The target is the sulfate transporter/antisigma-factor antagonist STAS from Gordonia bronchialis.

Target sequence: MTASKPYCLQRFSGEIDMRNTIDFAAVLDRILVEPHDRIVIDMTCVDFAGTSALTVLTQFCAAATESSTRVVVACGRAVARPIEACGLGPIETYDSVDAAIRAISTP

Starting minibinder sequence: MSEELKKLIRNFKRFLEELLDSLGSEYSDEIRDKLYEFLDEHEENVENDDELDEFALKVAEKFNDFVKSR

Predicted structure:
């Protein structure tokens, strides 16, 4: 990692359910141990996220906020719909990676 | 109903099943039955993503109502 990089980008794809939520959480935990001011989580290629996965994501966003790290999530409706319907959060979501990057790059 | 929309509905039902499983089997069976009765009555009215979003909100409200009524 270089000191001049404006954000950390982490991509996920496919399905995140009880079979692999532990692996998903481990990746997110590794991101938090590094000194990042800004993180983009790209889930636009995730076509299913279960309850356990979204709980982990919510916890990750809360932990980042406690460390004064801004997290934005780029995702499609497969991830956004359960978040909105169940009132999960706060999670800052965008419908494309470009929109998420623009948001995290703006003061 | 399009095949893409059918897949989205199927995946939302899959999400609901995972949520129901977290409640424990005795508690979740009654709620599952009532929730699927509601789904069967209203799923056919969903014709696009916006209506699916509204449907998801209604289902989440019903889920909470059924849980609270126990």
């Amino acid at each position: 990692m270089t000191a001049s990089k404006p954000y950390c980008l982490q991509r996920f794809s496919g399905e995140i359910d009880m079979r692999n939520t532990i692996d998903f959480a481990a990746v997110l935990d590794r991101i938090l141990v590094e000194p990042h001011d800004r993180i983009v989580i790209d889930m636009t290629c995730v076509d299913f996220a279960g309850t356990s996965a979204l709980t982990v994501l919510t916890q990750f966003c809360a932990a980042a906020t406690e460390s004064s790290t801004r997290v934005v999530v780029a995702c499609g409706r497969a991830v956004a719909r359960p978040i909105e319907a169940c009132g999960l959060g706060p999670i800052e979501t965008y419908d494309s990676v470009d929109a998420a990057i623009r948001a995290i790059s703006t003061p | 109903m399009s095949e893409e929309l059918k897949k989205l509905i199927r995946n939302f039902k899959r999400f609901l099943e995972e949520l129901l499983d977290s409640l424990g089997s005795e508690y979740s069976d009654e709620i599952r039955d009532k929730l699927y009765e509601f789904l069967d009555e209203h799923e056919e009215n969903v014709e696009n993503d916006d209506e699916l979003d509204e449907f998801a909100l209604k289902v989440a409200e019903k889920f909470n109502d059924f849980v609270k009524s126990r």

Every structure and outcome here is a computer prediction, not a lab measurement.

Would the binder's Phe15→Ile mutant be preferred over the baseline, the best design so far, for engaging the target?

Result: No, the baseline is predicted to bind better. Phe15, on the binder's first helix, nestles against the target's Gly50, Thr51, Leu54, Pro82 and Cys86. With isoleucine, the binder has no reliable placement. A shorter, branched side chain probably cannot fill this largely nonpolar patch as the ring does.

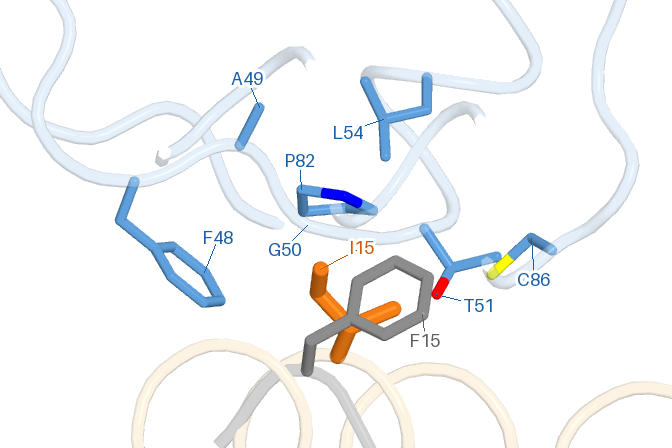
Phe15→Ile, with the old side chain in gray, the new one in orange, and target residues including Leu54, Pro82 and Cys86 in blue. These views use one predicted model apiece and draw its polar contacts as dashes; a bond that most other predictions lack is treated as absent in the text.

Is it correct to say that Phe15→Leu/Asp53→Asn outperforms the baseline?

Result: Incorrect; it underperforms in predicted binding and is dropped. Leucine replaces the ring, while asparagine removes the charge that lets Asp53, on the binder's third helix, form salt bridges with the target's Arg77 and Arg81. The docking becomes uncertain, and either change could be responsible.

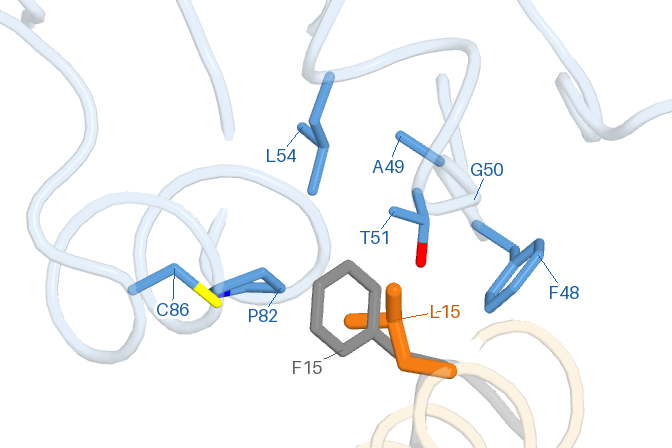
Phe15→Leu beside the target's Gly50, Thr51, Leu54, Pro82 and Cys86.

Does Asp53→Thr/Ala56→Val increase binding, decrease it or leave it unchanged?

Result: Predicted binding decreases, so the baseline stays. Threonine cannot replace Asp53's salt bridges, and valine adds bulk where the binder's Ala56 rests on the target's Arg81. No clear binding mode emerges. Lost charge and crowding are both plausible causes.

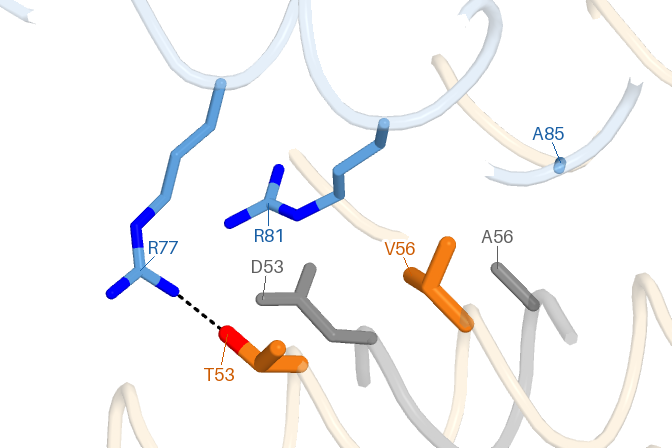
Asp53→Thr/Ala56→Val near the target's Arg77, Arg81 and Ala85.

True or false: would Leu19→Val outperform the baseline?

Result: False, it is expected to bind worse. Leu19, on the first helix, only grazes the target's Thr51, yet the mutant's position on the target is unresolved. So light a contact hardly explains the loss. Valine is less suited to helices than leucine, which may matter.

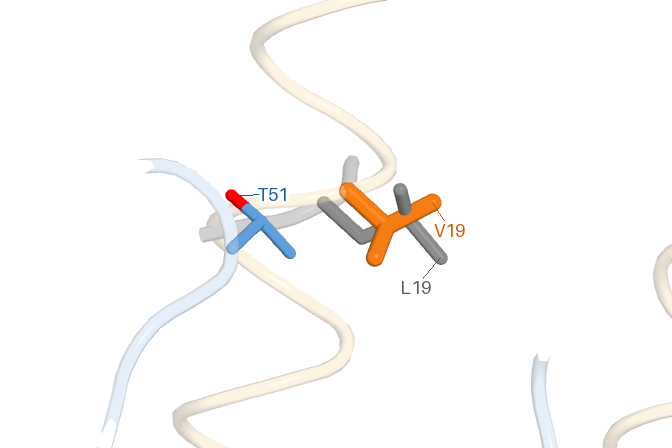
Leu19→Val next to the target's Thr51.

Is Ala60→Ile worse at binding than the baseline?

Result: No, it is predicted to be better, and it becomes the baseline. Ala60, on the third helix, touches the target's Ala85. Isoleucine keeps that contact and also reaches the target's Cys86. The larger hydrophobic side chain likely covers nonpolar surface that alanine leaves open.

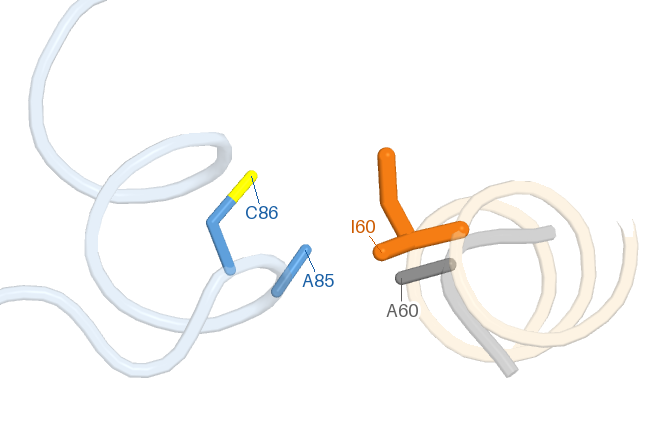
Ala60→Ile against the target's Ala85 and Cys86.

Would Phe15→Pro be preferred over the baseline?

Result: No, the baseline is predicted to bind far better. The ring's contacts with the target's Leu54, Pro82 and their neighbors give way to an uncertain complex. Proline offers little to fill that space and, lacking a backbone NH, probably disrupts the first helix too.

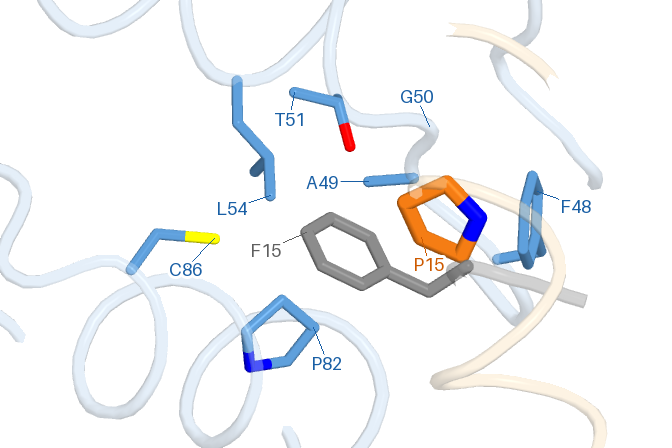
Phe15→Pro facing the target's Gly50, Thr51, Leu54, Pro82 and Cys86.

Is it correct to say that Leu57→Ile outperforms the baseline?

Result: Correct; its predicted binding is better, and Ile57 is carried forward. Both side chains sit on the third helix and lean on the target's Ala85, so the contacts don't explain the gain. Isoleucine's different branching may simply fit more snugly.

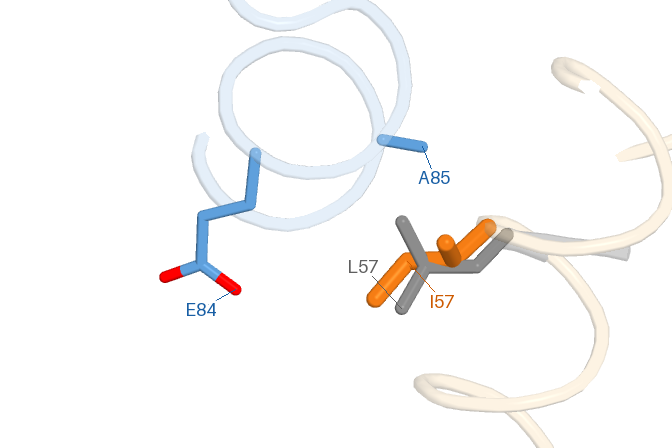
Leu57→Ile beside the target's Glu84 and Ala85.

Does Glu18→Ser/Asp29→Glu increase binding, decrease it or leave it unchanged?

Result: Predicted binding increases greatly, and both mutations join the baseline. Glu18, on the first helix, lies against the target's Met18 and Gly50 and hydrogen-bonds to the backbone of Thr51 and Ser52, as well as to the Ser52 side chain. Serine gives up Met18 and Ser52, keeps Gly50 and the Thr51 backbone, and adds a bond to the Thr51 side chain.

The binder's Leu19 also gains a backbone hydrogen bond with Thr51, and its Phe12 now meets the target's Arg81. A small polar residue may let the helix settle closer. Position 29, on the second helix, has no lasting target contact either way, but neither mutation is tested alone, so the credit belongs to the pair.

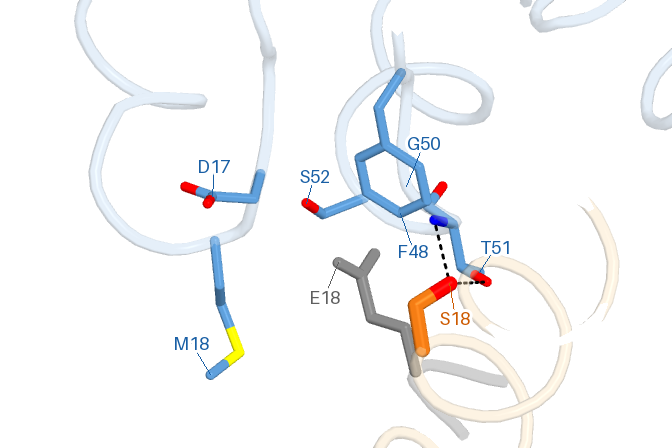
Glu18→Ser among the target's Met18, Gly50, Thr51 and Ser52.

True or false: would Asn11→Thr/Asp49→Glu outperform the baseline?

Result: False, the two are predicted to roughly tie, and the baseline stays. On the first helix, Asn11's hydrogen bond to the backbone of the target's Asp47 gives way to faint contacts with Asp47, Phe48 and Ala78. On the third, Asp49's salt bridge with the target's Arg81 becomes a light brush against Arg77 and Arg81. Neither original interaction seems essential.

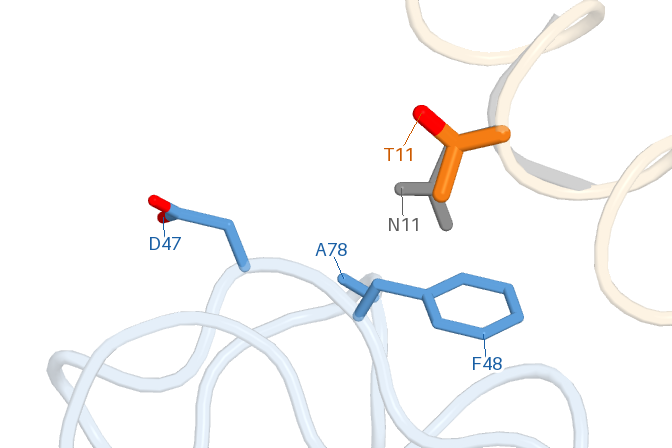
Asn11→Thr near the target's Asp47, Phe48 and Ala78.

Is Arg14→Asn worse at binding than the baseline?

Result: Yes, far worse in the prediction. From the first helix, Arg14 forms salt bridges with the target's Glu15 and Asp17 and lies against its Phe48. With asparagine, no convincing complex forms. A short, neutral side chain presumably lacks both the reach and the charge for these acidic loop residues.

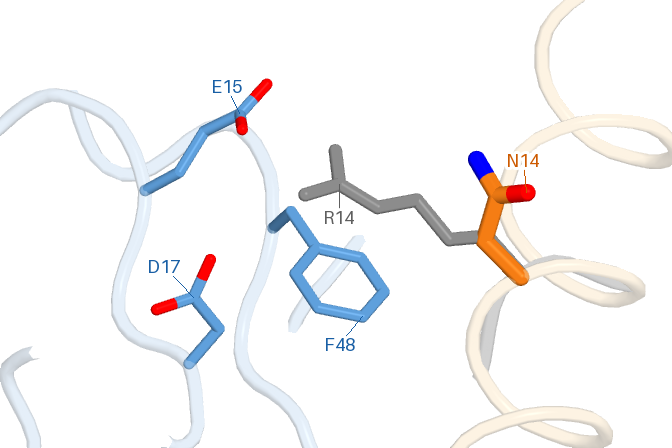
Arg14→Asn laid onto the baseline's pose, with the target's Glu15, Asp17 and Phe48.

Would Phe12→Leu/Ile57→Ser be preferred over the baseline?

Result: No, the baseline is expected to bind much better. Phe12, on the first helix, rests on the target's Arg81, whereas leucine makes no persistent contact. Serine only skims the target's Ala85, where Ile57 fits closely. Both mutations remove hydrophobic bulk, and their shares of the loss cannot be separated.

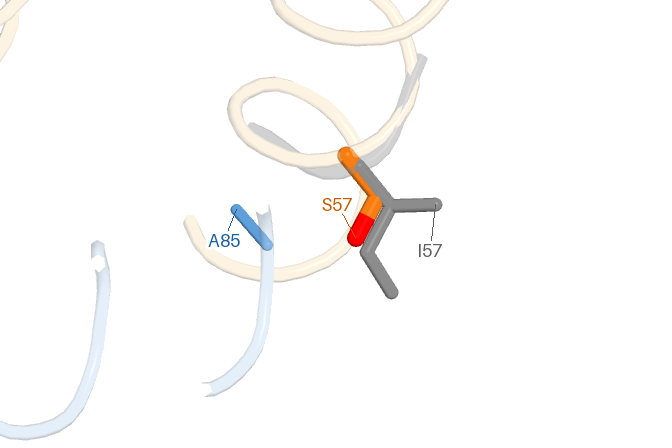
Ile57→Ser next to the target's Ala85.

Is it correct to say that Asn11→Ala/Asp49→Pro outperforms the baseline?

Result: Incorrect; it underperforms badly in predicted binding, with no dependable docking. Alanine cannot make Asn11's hydrogen bond to the target's Asp47, nor proline Asp49's salt bridge with the target's Arg81. Since Asn11→Thr/Asp49→Glu gives up both interactions harmlessly, something else is likely involved. Proline may distort the third helix or remove a useful negative charge, though alanine could contribute too.

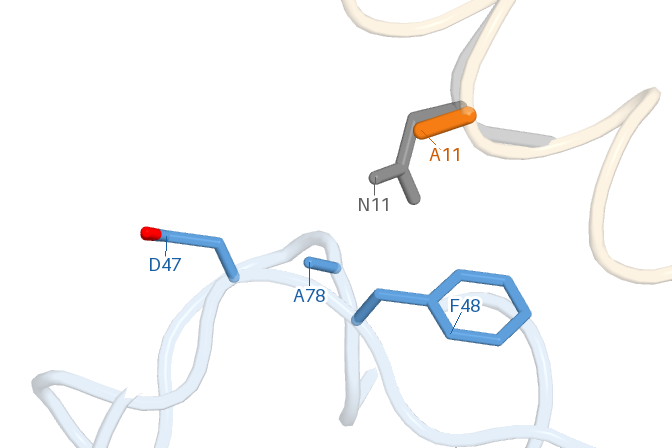
Asn11→Ala laid onto the baseline's pose, with the target's Asp47, Phe48 and Ala78.

Does Asp49→Glu alone increase binding, decrease it or leave it unchanged?

Result: Predicted binding is essentially unchanged, so Asp49 stays. The salt bridge with the target's Arg81 fades to a glancing contact. Glutamate still offers a negative charge near the target's arginines, which may be enough.

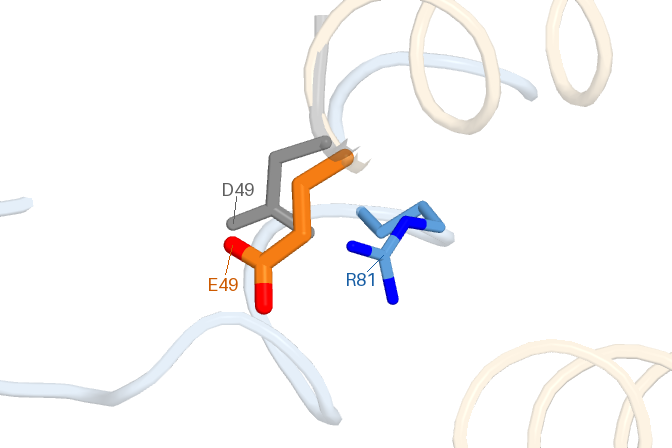
Asp49→Glu beside the target's Arg81.

True or false: would Asn11→Thr alone outperform the baseline?

Result: False, the prediction is a near tie, and Asn11 stays. Threonine trades the hydrogen bond to the target's Asp47 backbone for contact with its Ala78. A little nonpolar packing may offset the lost polar interaction.

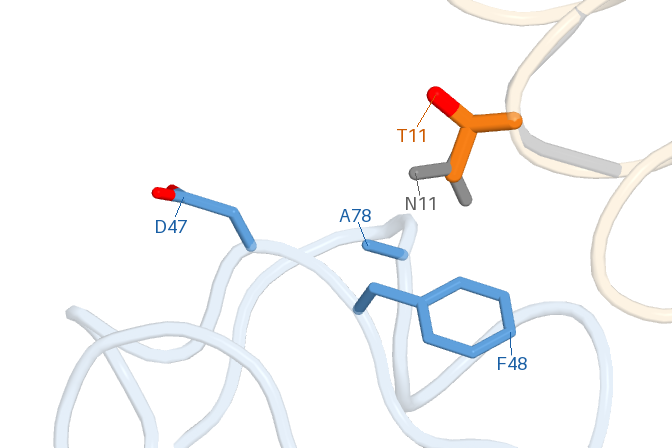
Asn11→Thr among the target's Asp47, Phe48 and Ala78.

Is Leu8→Ser worse at binding than the baseline?

Result: No, it is predicted to be better, and Ser8 enters the baseline. Both side chains, early in the first helix, make only marginal contact with the target's Arg81. The difference appears at the binder's Asp49, which gains packing and a salt bridge with the target's Arg77, plus a backbone hydrogen bond with Arg81. Removing bulk may give these charged groups room to pair, although that link is indirect.

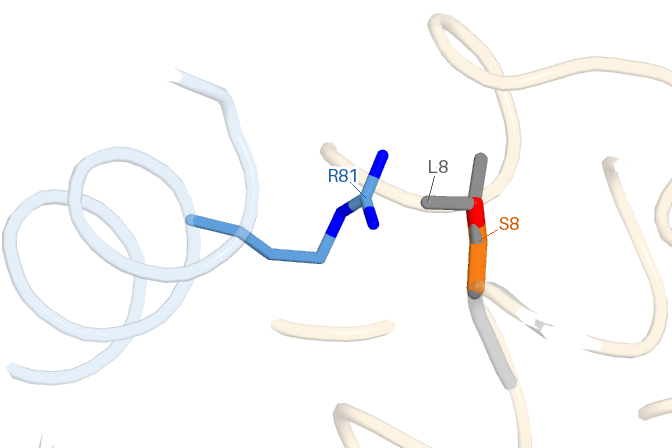
Leu8→Ser near the target's Arg81.

Would Phe15→Ala be preferred over the baseline?

Result: No, the baseline's predicted binding is far better. The mutant cannot be placed on the target with confidence. A lone methyl group likely leaves a gap where the ring spans the target's Thr51, Leu54, Pro82 and Cys86. Alanine suits helices, so the loss points to missing packing.

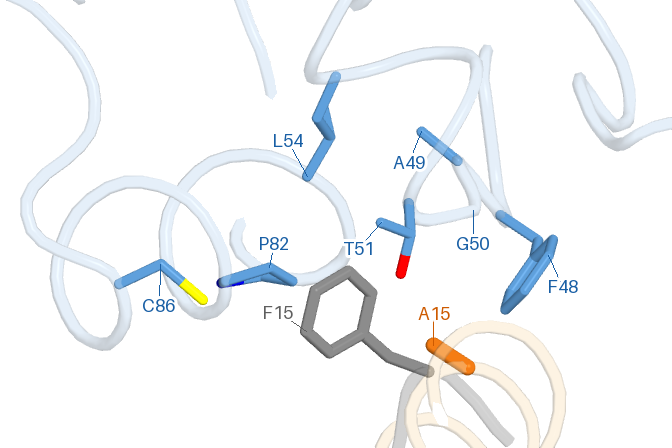
Phe15→Ala laid onto the baseline's pose, with the target's Gly50, Thr51, Leu54, Pro82 and Cys86.

Is it correct to say that Arg14→Lys/Phe15→Met outperforms the baseline?

Result: Incorrect; it is predicted to underperform by a wide margin, and its binding mode is unclear. Lysine keeps the charge but lacks the broad guanidinium group that Arg14 presents to the target's Glu15 and Asp17. Methionine is hydrophobic but offers no flat ring to the patch around the target's Leu54 and Pro82. Shape seems to matter for at least one of the two.

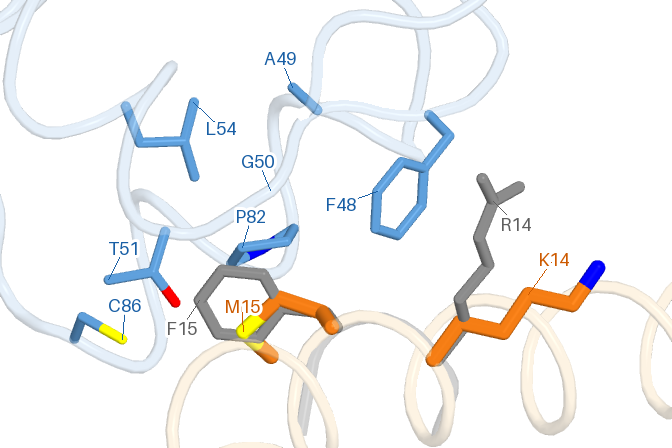
Arg14→Lys/Phe15→Met laid onto the baseline's pose, with target residues including Phe48, Leu54 and Pro82.

With Ser8 now in place, does Asn11→Thr increase binding, decrease it or leave it unchanged?

Result: Predicted binding is about unchanged, and the baseline stays. Threonine again exchanges the bond to the target's Asp47 for contact with its Ala78. The binder's Asp49 also loses its salt bridge with the target's Arg77 at no evident cost, so that bridge alone probably does not explain the gain from Ser8.

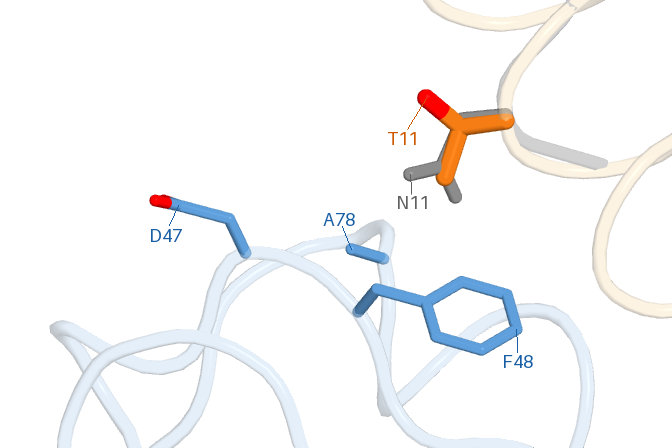
Asn11→Thr with the target's Asp47, Phe48 and Ala78.

The best design overall carries Leu8→Ser/Glu18→Ser/Asp29→Glu/Leu57→Ile/Ala60→Ile. It is predicted to bind far better than the starting design, with a confidently modelled interface.

Final sequence: MSEELKKSIRNFKRFLESLLDSLGSEYSEEIRDKLYEFLDEHEENVENDDELDEFAIKVIEKFNDFVKSR

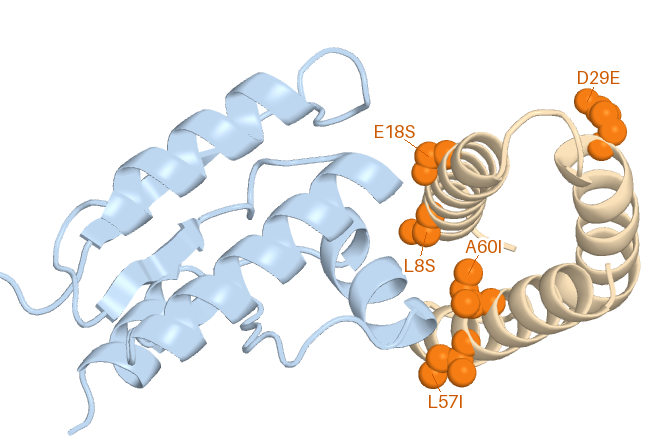
The final complex, with the target in pale blue, the binder in pale orange and side chains that differ from the start as orange spheres.

So what does this target want? On the binder's first helix, the predictions favor phenylalanine at 15, filling the patch around the target's Leu54, Pro82 and Cys86, and arginine at 14, reaching its Glu15 and Asp17. Every mutant that alters either position fares worse. They also favor a small hydrogen-bonding serine at 18 against the target's Thr51, tested only together with Glu29, and serine over leucine at 8. Leu19 is best kept, as is probably Phe12, while position 11 accepts asparagine or threonine.

On the third helix, the predictions favor isoleucine at 57 and 60, covering the target's Ala85 and Cys86, and acidic residues facing its Arg77 and Arg81. The binder's Asp49, Asp50 and Asp53 supply that charge in the final model. Glutamate also serves at 49, Asp50 is untested, and the evidence for Asp53 comes only from double mutants.

The changes to avoid are replacing the ring at 15 or the arginine at 14, and putting proline in the binding helices. With less certainty, the predictions also discourage neutralizing Asp53, enlarging Ala56 or placing a small polar residue at 57.